Mutations in a minibinder against a Patescibacteria GIY-YIG protein

The target was a GIY-YIG domain-containing protein from the Patescibacteria group, and the sequence used may represent a single domain of it.

Target sequence: MPRILTWSSLQLLESSIIDNLPQEAGVYRLSYKSADGPYYVFYVGQADNIRERLTQHLNGINTNPCVTTYIKNLKCYFVYTLIAESNLRKDIERTNYDHFKPKCNVQMPAGNFIDINYN

Starting design, a minibinder of 73 residues: SEDELAEKLNVELPIAEDFANGQFGGFTKKQRKTLKKVVKLFYKARDGDATDEEYAELERLWAEFWKSVREDQ

In silico complex, binder last:
Amino acid sequence: MPRILTWSSLQLLESSIIDNLPQEAGVYRLSYKSADGPYYVFYVGQADNIRERLTQHLNGINTNPCVTTYIKNLKCYFVYTLIAESNLRKDIERTNYDHFKPKCNVQMPAGNFIDINYN
Amino acid sequence: SEDELAEKLNVELPIAEDFANGQFGGFTKKQRKTLKKVVKLFYKARDGDATDEEYAELERLWAEFWKSVREDQ
């Protein structure tokens, strides 16, 4: 059975929403919506403070140019799960990377594969 | 400028290639046609073979692609 994570609802990547996020450690995905309806994940990450990290991405700070290109040109969205333990965050990040194959992650995250839910 | 071209080639060309290869589904036939033209023009720019008119066409088509995708959102 997969490890059951509590994923947030899908949220618009904008300052008014990010400013209300908890300042806690977690794992997140960035996506955009395609014309046919599904959301496509272009970046996965983890952070000690998801509010700070998503603010950085929105503002193009410490953010790779691939991520910046998507955020500059498209309405983008995010989901997150709060995970206090660092090694678990790395494993979830790696598992998201393997599952979604996000184009903006230039390096494979260090964690190990674990069986999780994605929504 | 040289720095702007280098960024486009290092960042935007790989995105255009991935989109053209169909990894992200849901592009219309017109959007895919535009993408193919964009990728060809990026290659000419990379190889040093693009004219000023071709650089302008690249900018126009890439902007047209993004506008079309935003309108579908």

The target site comprised a helical stretch bearing P65, C66, T69, Y70 and N73, strand residues around Y40, and loop residues including A35, L74, K75 and K103. The binder approached it with its first helix, the following loop, and the end of its third helix. All structures and outcomes described here were computed, and none was measured. Each mutant was made from the best design so far, termed the working design, and compared with it.

Mutant 1, W to H at position 66, was predicted to bind far less well than the starting design. W66, in the binder's third helix, had rested against the target's N73 and L74, whereas histidine yielded no reliable pose. The smaller, more polar ring probably could not replace the broad surface of the indole.

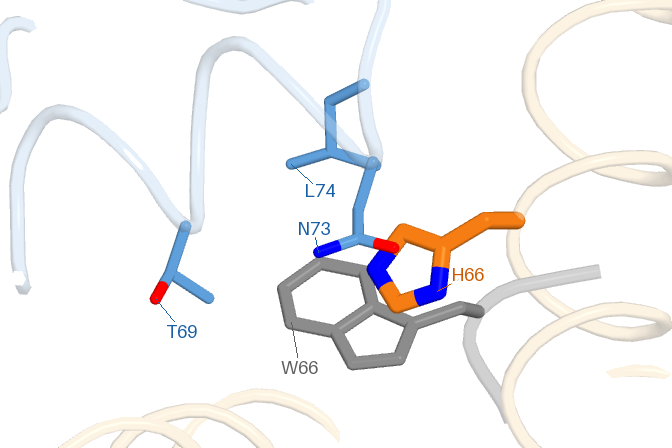
W to H at position 66 near target T69, N73 and L74, with the old side chain in gray, the new one in orange and target residues in blue. In every panel, a dashed line is a polar contact in that particular model; the text counts only contacts that most of the models share.

In mutant 2, Q to Y at position 73 weakened predicted binding. Q73, the binder's C-terminal residue, had lain against the target's L74 and K75 and hydrogen-bonded to the K75 backbone. Tyrosine found no lasting contact, and the pose shifted. Binder I15 lost target C66, binder V69 lost target L74, and binder R70 lost its hydrogen bond to the target's N73 backbone. The glutamine thus seemed to help position the whole binder.

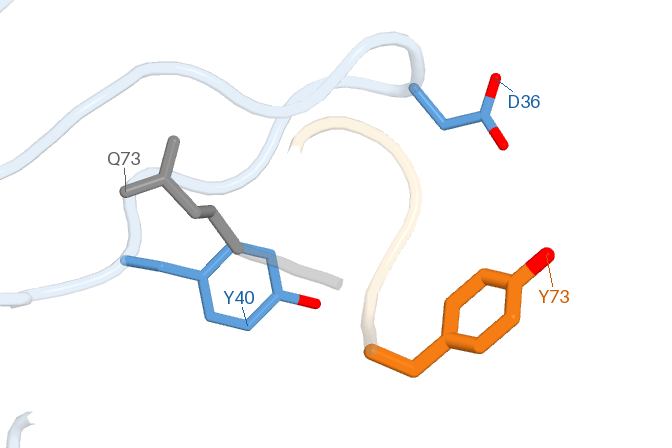
Q to Y at position 73 near target D36 and Y40, with the old binder superposed on the new pose.

Introducing Q to L at position 73, in mutant 3, greatly loosened the modelled grip on the target. The binder could no longer be placed with confidence. Leucine is close to glutamine in size, but its side chain forms no hydrogen bonds, which suggested that filling the space beside the target's L74 and K75 was insufficient.

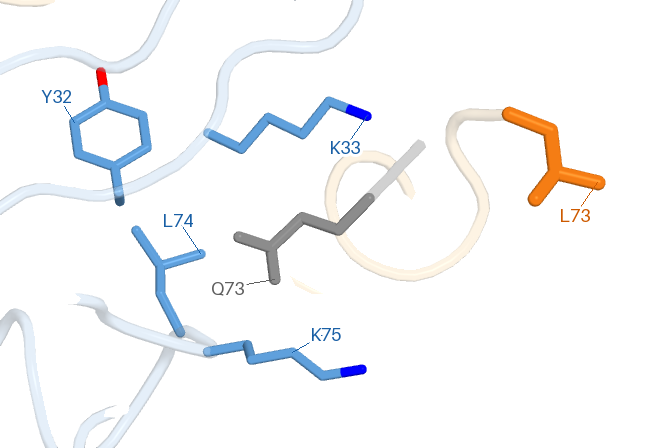
Q to L at position 73, overlaid on the earlier pose, with target Y32, K33, L74 and K75.

Mutant 4, Q to E at position 73, was a loss for predicted binding. Its pose was also uncertain. Glutamate keeps the shape of glutamine but is charged and cannot donate a side-chain hydrogen bond, so the amide may have been needed to pair with the target's K75 backbone.

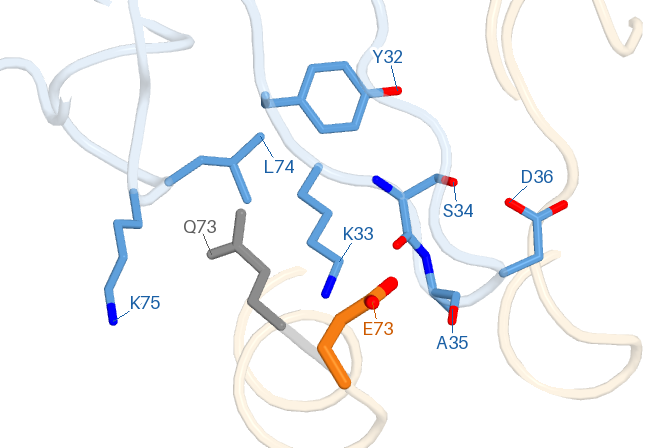
Q to E at position 73, overlaid on the earlier pose, with target Y32 to D36, L74 and K75.

Mutant 5 changed the binder by D to E at position 72, and the computed result was impaired binding. D72, at the end of the third helix, had touched the target's A35; with glutamate, no dependable pose emerged. The charge was preserved, pointing to the added length, although the original contact did little to explain such sensitivity.

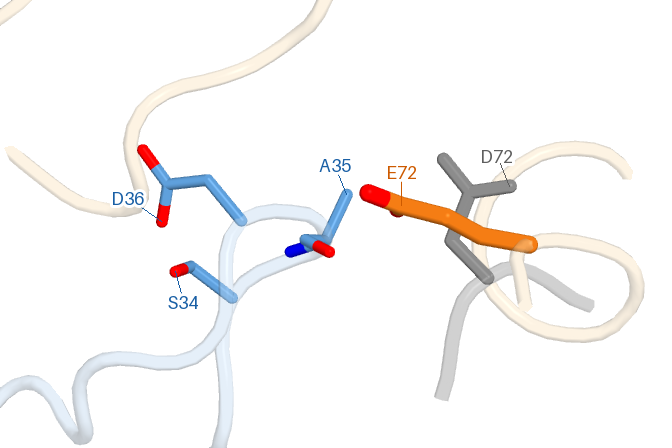
D to E at position 72, overlaid on the earlier pose, with target S34, A35 and D36.

Mutant 6 combined P to D at position 14, D to A at position 18, W to R at position 66 and R to D at position 70, and its notable effect was a much weaker predicted interaction. Binder P14 had made no persistent contact, but D18 had formed a salt bridge with the target's K103, and W66 and R70 had both lain against its N73 and L74. No credible pose remained. The damage could not be apportioned, though losing W66 had already been costly on its own.

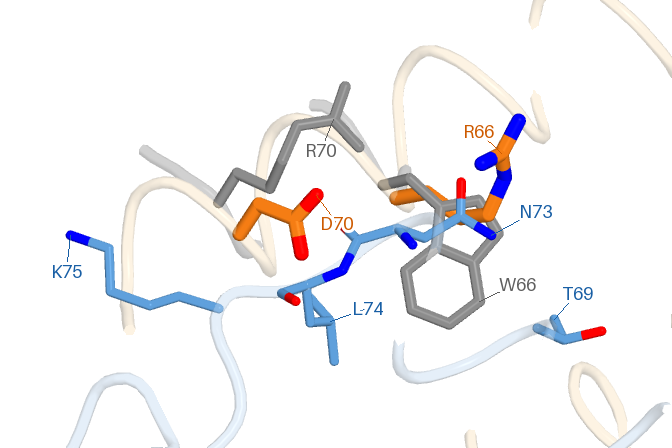
W to R at position 66 and R to D at position 70, overlaid on the earlier pose, with target T69, N73, L74 and K75.

Mutant 7, carrying E to F at position 12, D to N at position 18, R to Y at position 70 and Q to L at position 73, was predicted to fall far short of the working design. Binder E12 had only grazed the target's T69, while the other mutations removed the charge facing target K103 and the side chains bonded to the N73 and K75 backbones. The pose was again unresolved. Since leucine at position 73 had been severely detrimental alone, little could be inferred about the rest.

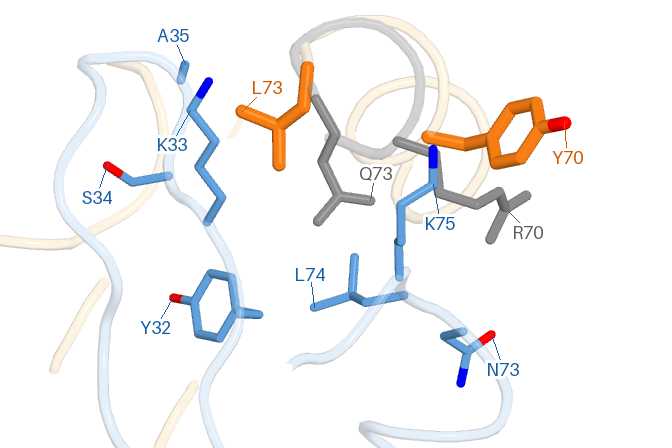
R to Y at position 70 and Q to L at position 73, overlaid on the earlier pose, with target Y32 to A35 and N73 to K75.

In mutant 8, F to N at position 24 strengthened predicted binding. F24, in the loop after the binder's first helix, had contacted the target's Y40 and K103, and asparagine retained only Y40. A small polar residue may have suited the loop better, but the contacts did not account for the gain. This mutant became the working design.

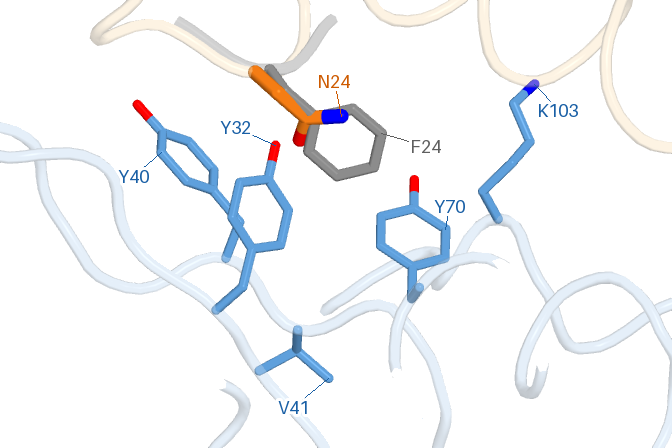
F to N at position 24, with target Y32, Y40, V41, Y70 and K103.

Placing Q to L at position 73 on this new background, in mutant 9, sharply loosened the computed hold on the target. In the working design, Q73 hydrogen-bonded to the backbones of both K33 and K75 of the target. Leucine merely brushed K33 to A35, L74 and K75, and binder R70 moved its hydrogen bond from the backbone of target N73 to the side chain. A nonpolar residue apparently could not secure the terminus between these segments.

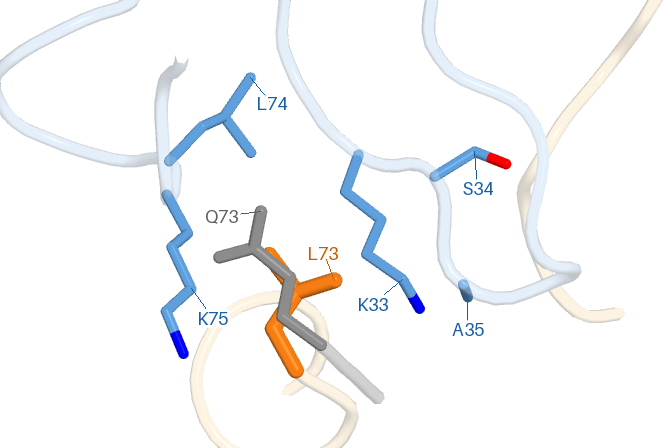
Q to L at position 73, with target K33, S34, A35, L74 and K75.

Mutant 10, W to Q at position 66, was a large loss for predicted binding. The tryptophan's packing against the target's N73 and L74 gave way to an indeterminate pose. Together with the histidine result, this implied a need for a large, mostly nonpolar surface.

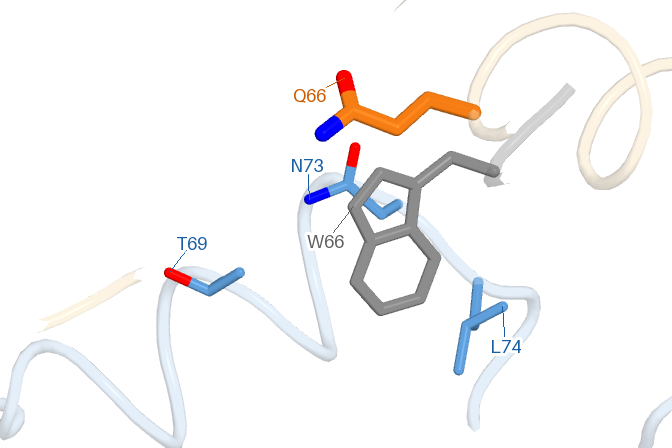
W to Q at position 66, with target T69, N73 and L74.

In mutant 11 the binder received D to E at position 18, Q to A at position 23, N to F at position 24 and G to Y at position 25, and predicted binding was severely impaired. E18 stayed against the target's K103 and added a hydrogen bond to its Y70. Binder G25 had made a backbone hydrogen bond to target Y40, a role now taken by A23, while Y25 lay against target G37 and P38. F24 extended beyond Y40 to the target's Y32, K33 and S34. These new contacts did not explain the decline; reversing the favorable mutation at position 24 or losing the flexible glycine may have contributed.

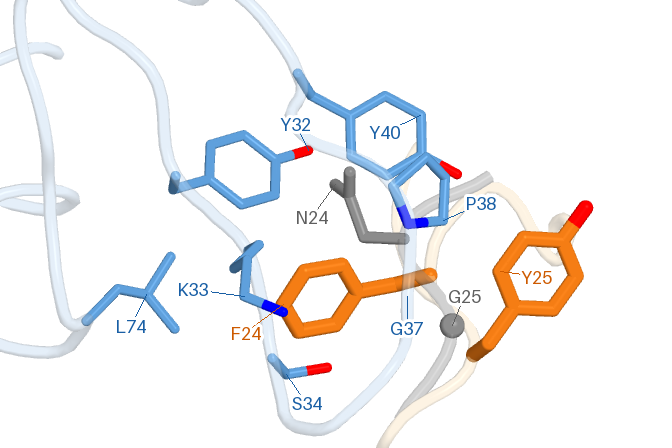
N to F at position 24 and G to Y at position 25 near target Y32 to S34, G37, P38, Y40 and L74, with the old binder superposed on the new pose.

The main point about mutant 12, R to T at position 70, was that it greatly weakened the modelled interaction. Binder R70 had stretched along the target's N73 and L74 and hydrogen-bonded to the N73 backbone. Threonine, which gave no trustworthy pose, was probably too short to do either, and its branched side chain is also less suited to a helix.

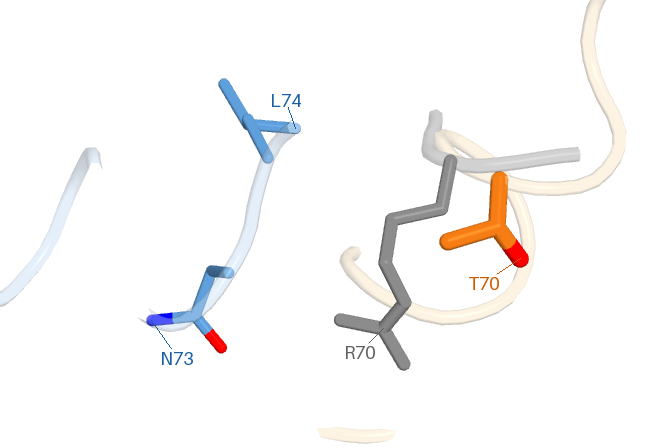
R to T at position 70, overlaid on the earlier pose, with target N73 and L74.

Mutant 13, Q to E at position 73, was predicted to perform far below the working design. The glutamine's bonds to the target's K33 and K75 backbones were replaced by no well-defined pose. An acid might seem suited to these lysines, but the hydrogen bonds involved their main chain, whose carbonyls would favor a donor.

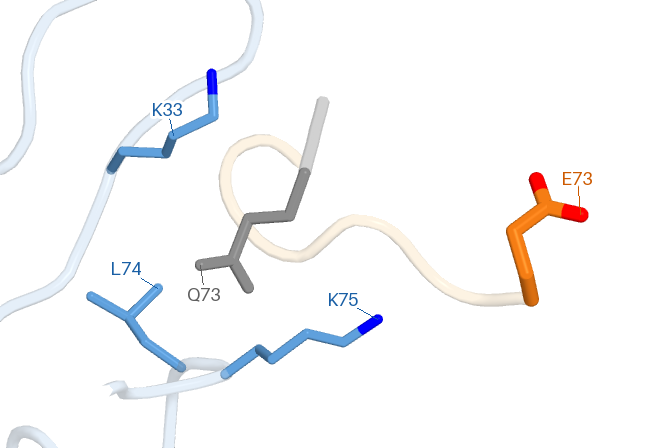
Q to E at position 73, overlaid on the earlier pose, with target K33, L74 and K75.

In mutant 14, G to R at position 22 increased predicted binding strength. The loop glycine had no stable contact, whereas arginine lay against the target's Y32 and Y40 and hydrogen-bonded to Y32. Its flat, charged guanidinium group plausibly suited these aromatic rings. The pose shifted, bringing binder E12 against target T69 and letting binder D18 hydrogen-bond to target Y32 and Y70. In exchange, binder F19, G25 and W66 lost their links to target Y70, Y40 and L74, respectively. This became the working design, with N24 retained.

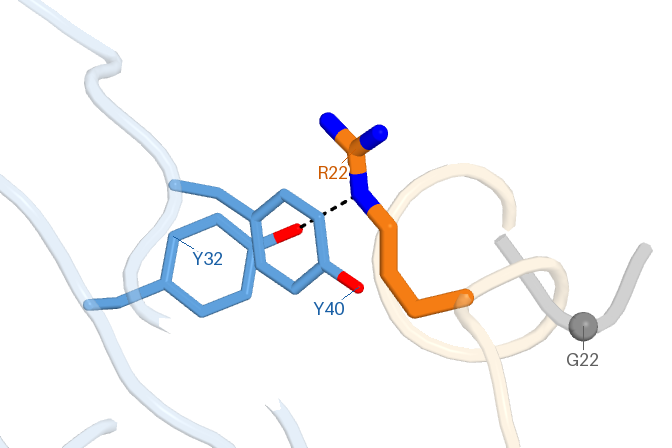
G to R at position 22 near target Y32 and Y40, with the old binder superposed on the new pose.

Adding V to L at position 11, D to M at position 18, R to F at position 22 and R to A at position 70, in mutant 15, markedly loosened the predicted grip. The binder adopted a different pose, with L11 reaching the target's T68 as well as P65, M18 lying on its C66, and F22 on its K103. Binder A70 made a main-chain hydrogen bond with target A35, far from the arginine's former partner, N73. Losing the side-chain hydrogen bonds to the target's Y32, Y70 and N73 probably mattered, but no single mutation could be blamed.

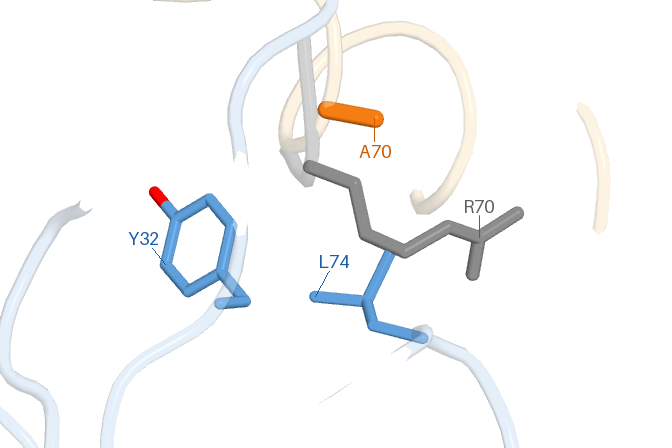
R to A at position 70 near target Y32 and L74, with the old binder superposed on the new pose.

Mutant 16, comprising V to A at position 11, E to D at position 12, P to S at position 14 and D to F at position 18, was a gain for predicted binding. All lay in the binder's first helix. A11 kept the contact with target P65, D12 hydrogen-bonded to target T69 where glutamate had only packed, and S14 hydrogen-bonded to target K103, which proline had scarcely reached. F18 remained against K103 but gave up the bonds to target Y32 and Y70.

As the pose shifted, binder E7 met target P65, F19 moved from target Y32 and L74 to Y70, W66 regained target L74, and R70 lost its bond to the side chain of target N73. Removing a helical proline may have helped, as may placing a ring along the lysine's aliphatic chain, but neither was tested alone. The whole set was carried into the working design.

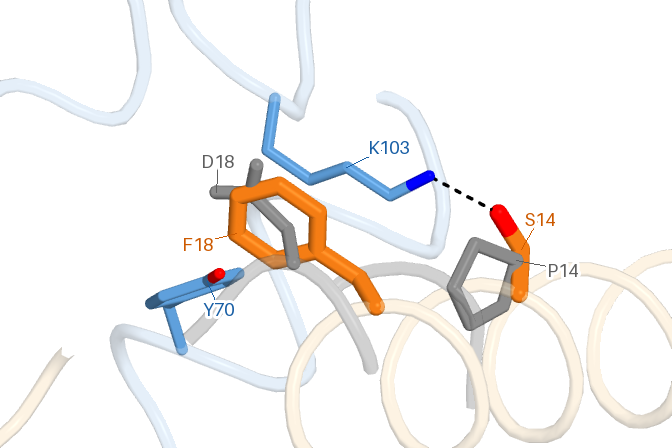
D to F at position 18 and P to S at position 14 near target Y70 and K103, with the old binder superposed on the new pose.

Mutant 17 altered the binder by V to I at position 39, and the predicted consequence was enhanced binding. Neither residue, in the binder's second helix, made sustained contact with the target, so the contacts offered no explanation. The extra methyl group may have improved packing within the binder. The mutation was kept.

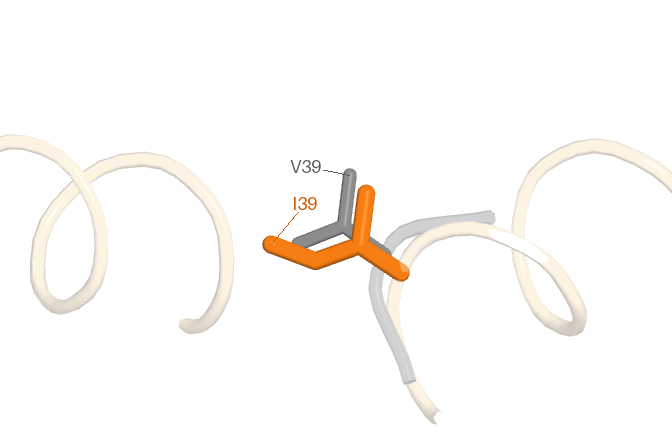
V to I at position 39, with no target residue close enough to be drawn.

Mutant 17 was the best design overall, combining A11, D12, S14, F18, R22, N24 and I39. It was predicted to bind far better than the starting design, and its interface was modelled with confidence.

Final design: SEDELAEKLNADLSIAEFFANRQNGGFTKKQRKTLKKVIKLFYKARDGDATDEEYAELERLWAEFWKSVREDQ

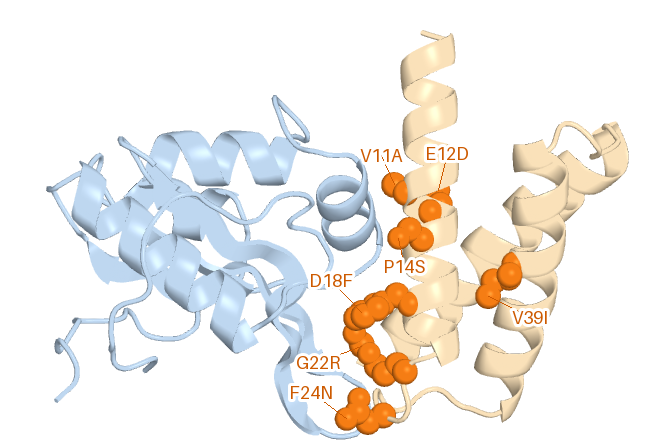
The final complex, with the target in pale blue, the binder in pale orange and side chains that differ from the start as orange spheres.

Against this target, the predictions favored a binder that retained W66, R70 and Q73: a large aromatic surface against the target's T69, N73 and L74, a long hydrogen-bond donor reaching its N73 backbone, and a neutral amide between its K33 and K75 backbones. They also favored arginine at binder position 22, beside target Y32 and Y40, asparagine over phenylalanine at position 24, and isoleucine over valine at position 39. In the first helix, A11, D12, S14 and F18 were favored as a set, placing short polar side chains toward target T69 and K103, while I15 and F19 supplied nonpolar cover for the target's helix around Y70. The predictions disfavored smaller polar residues at position 66, threonine at position 70, glutamate at position 72, and tyrosine, leucine or glutamate at position 73.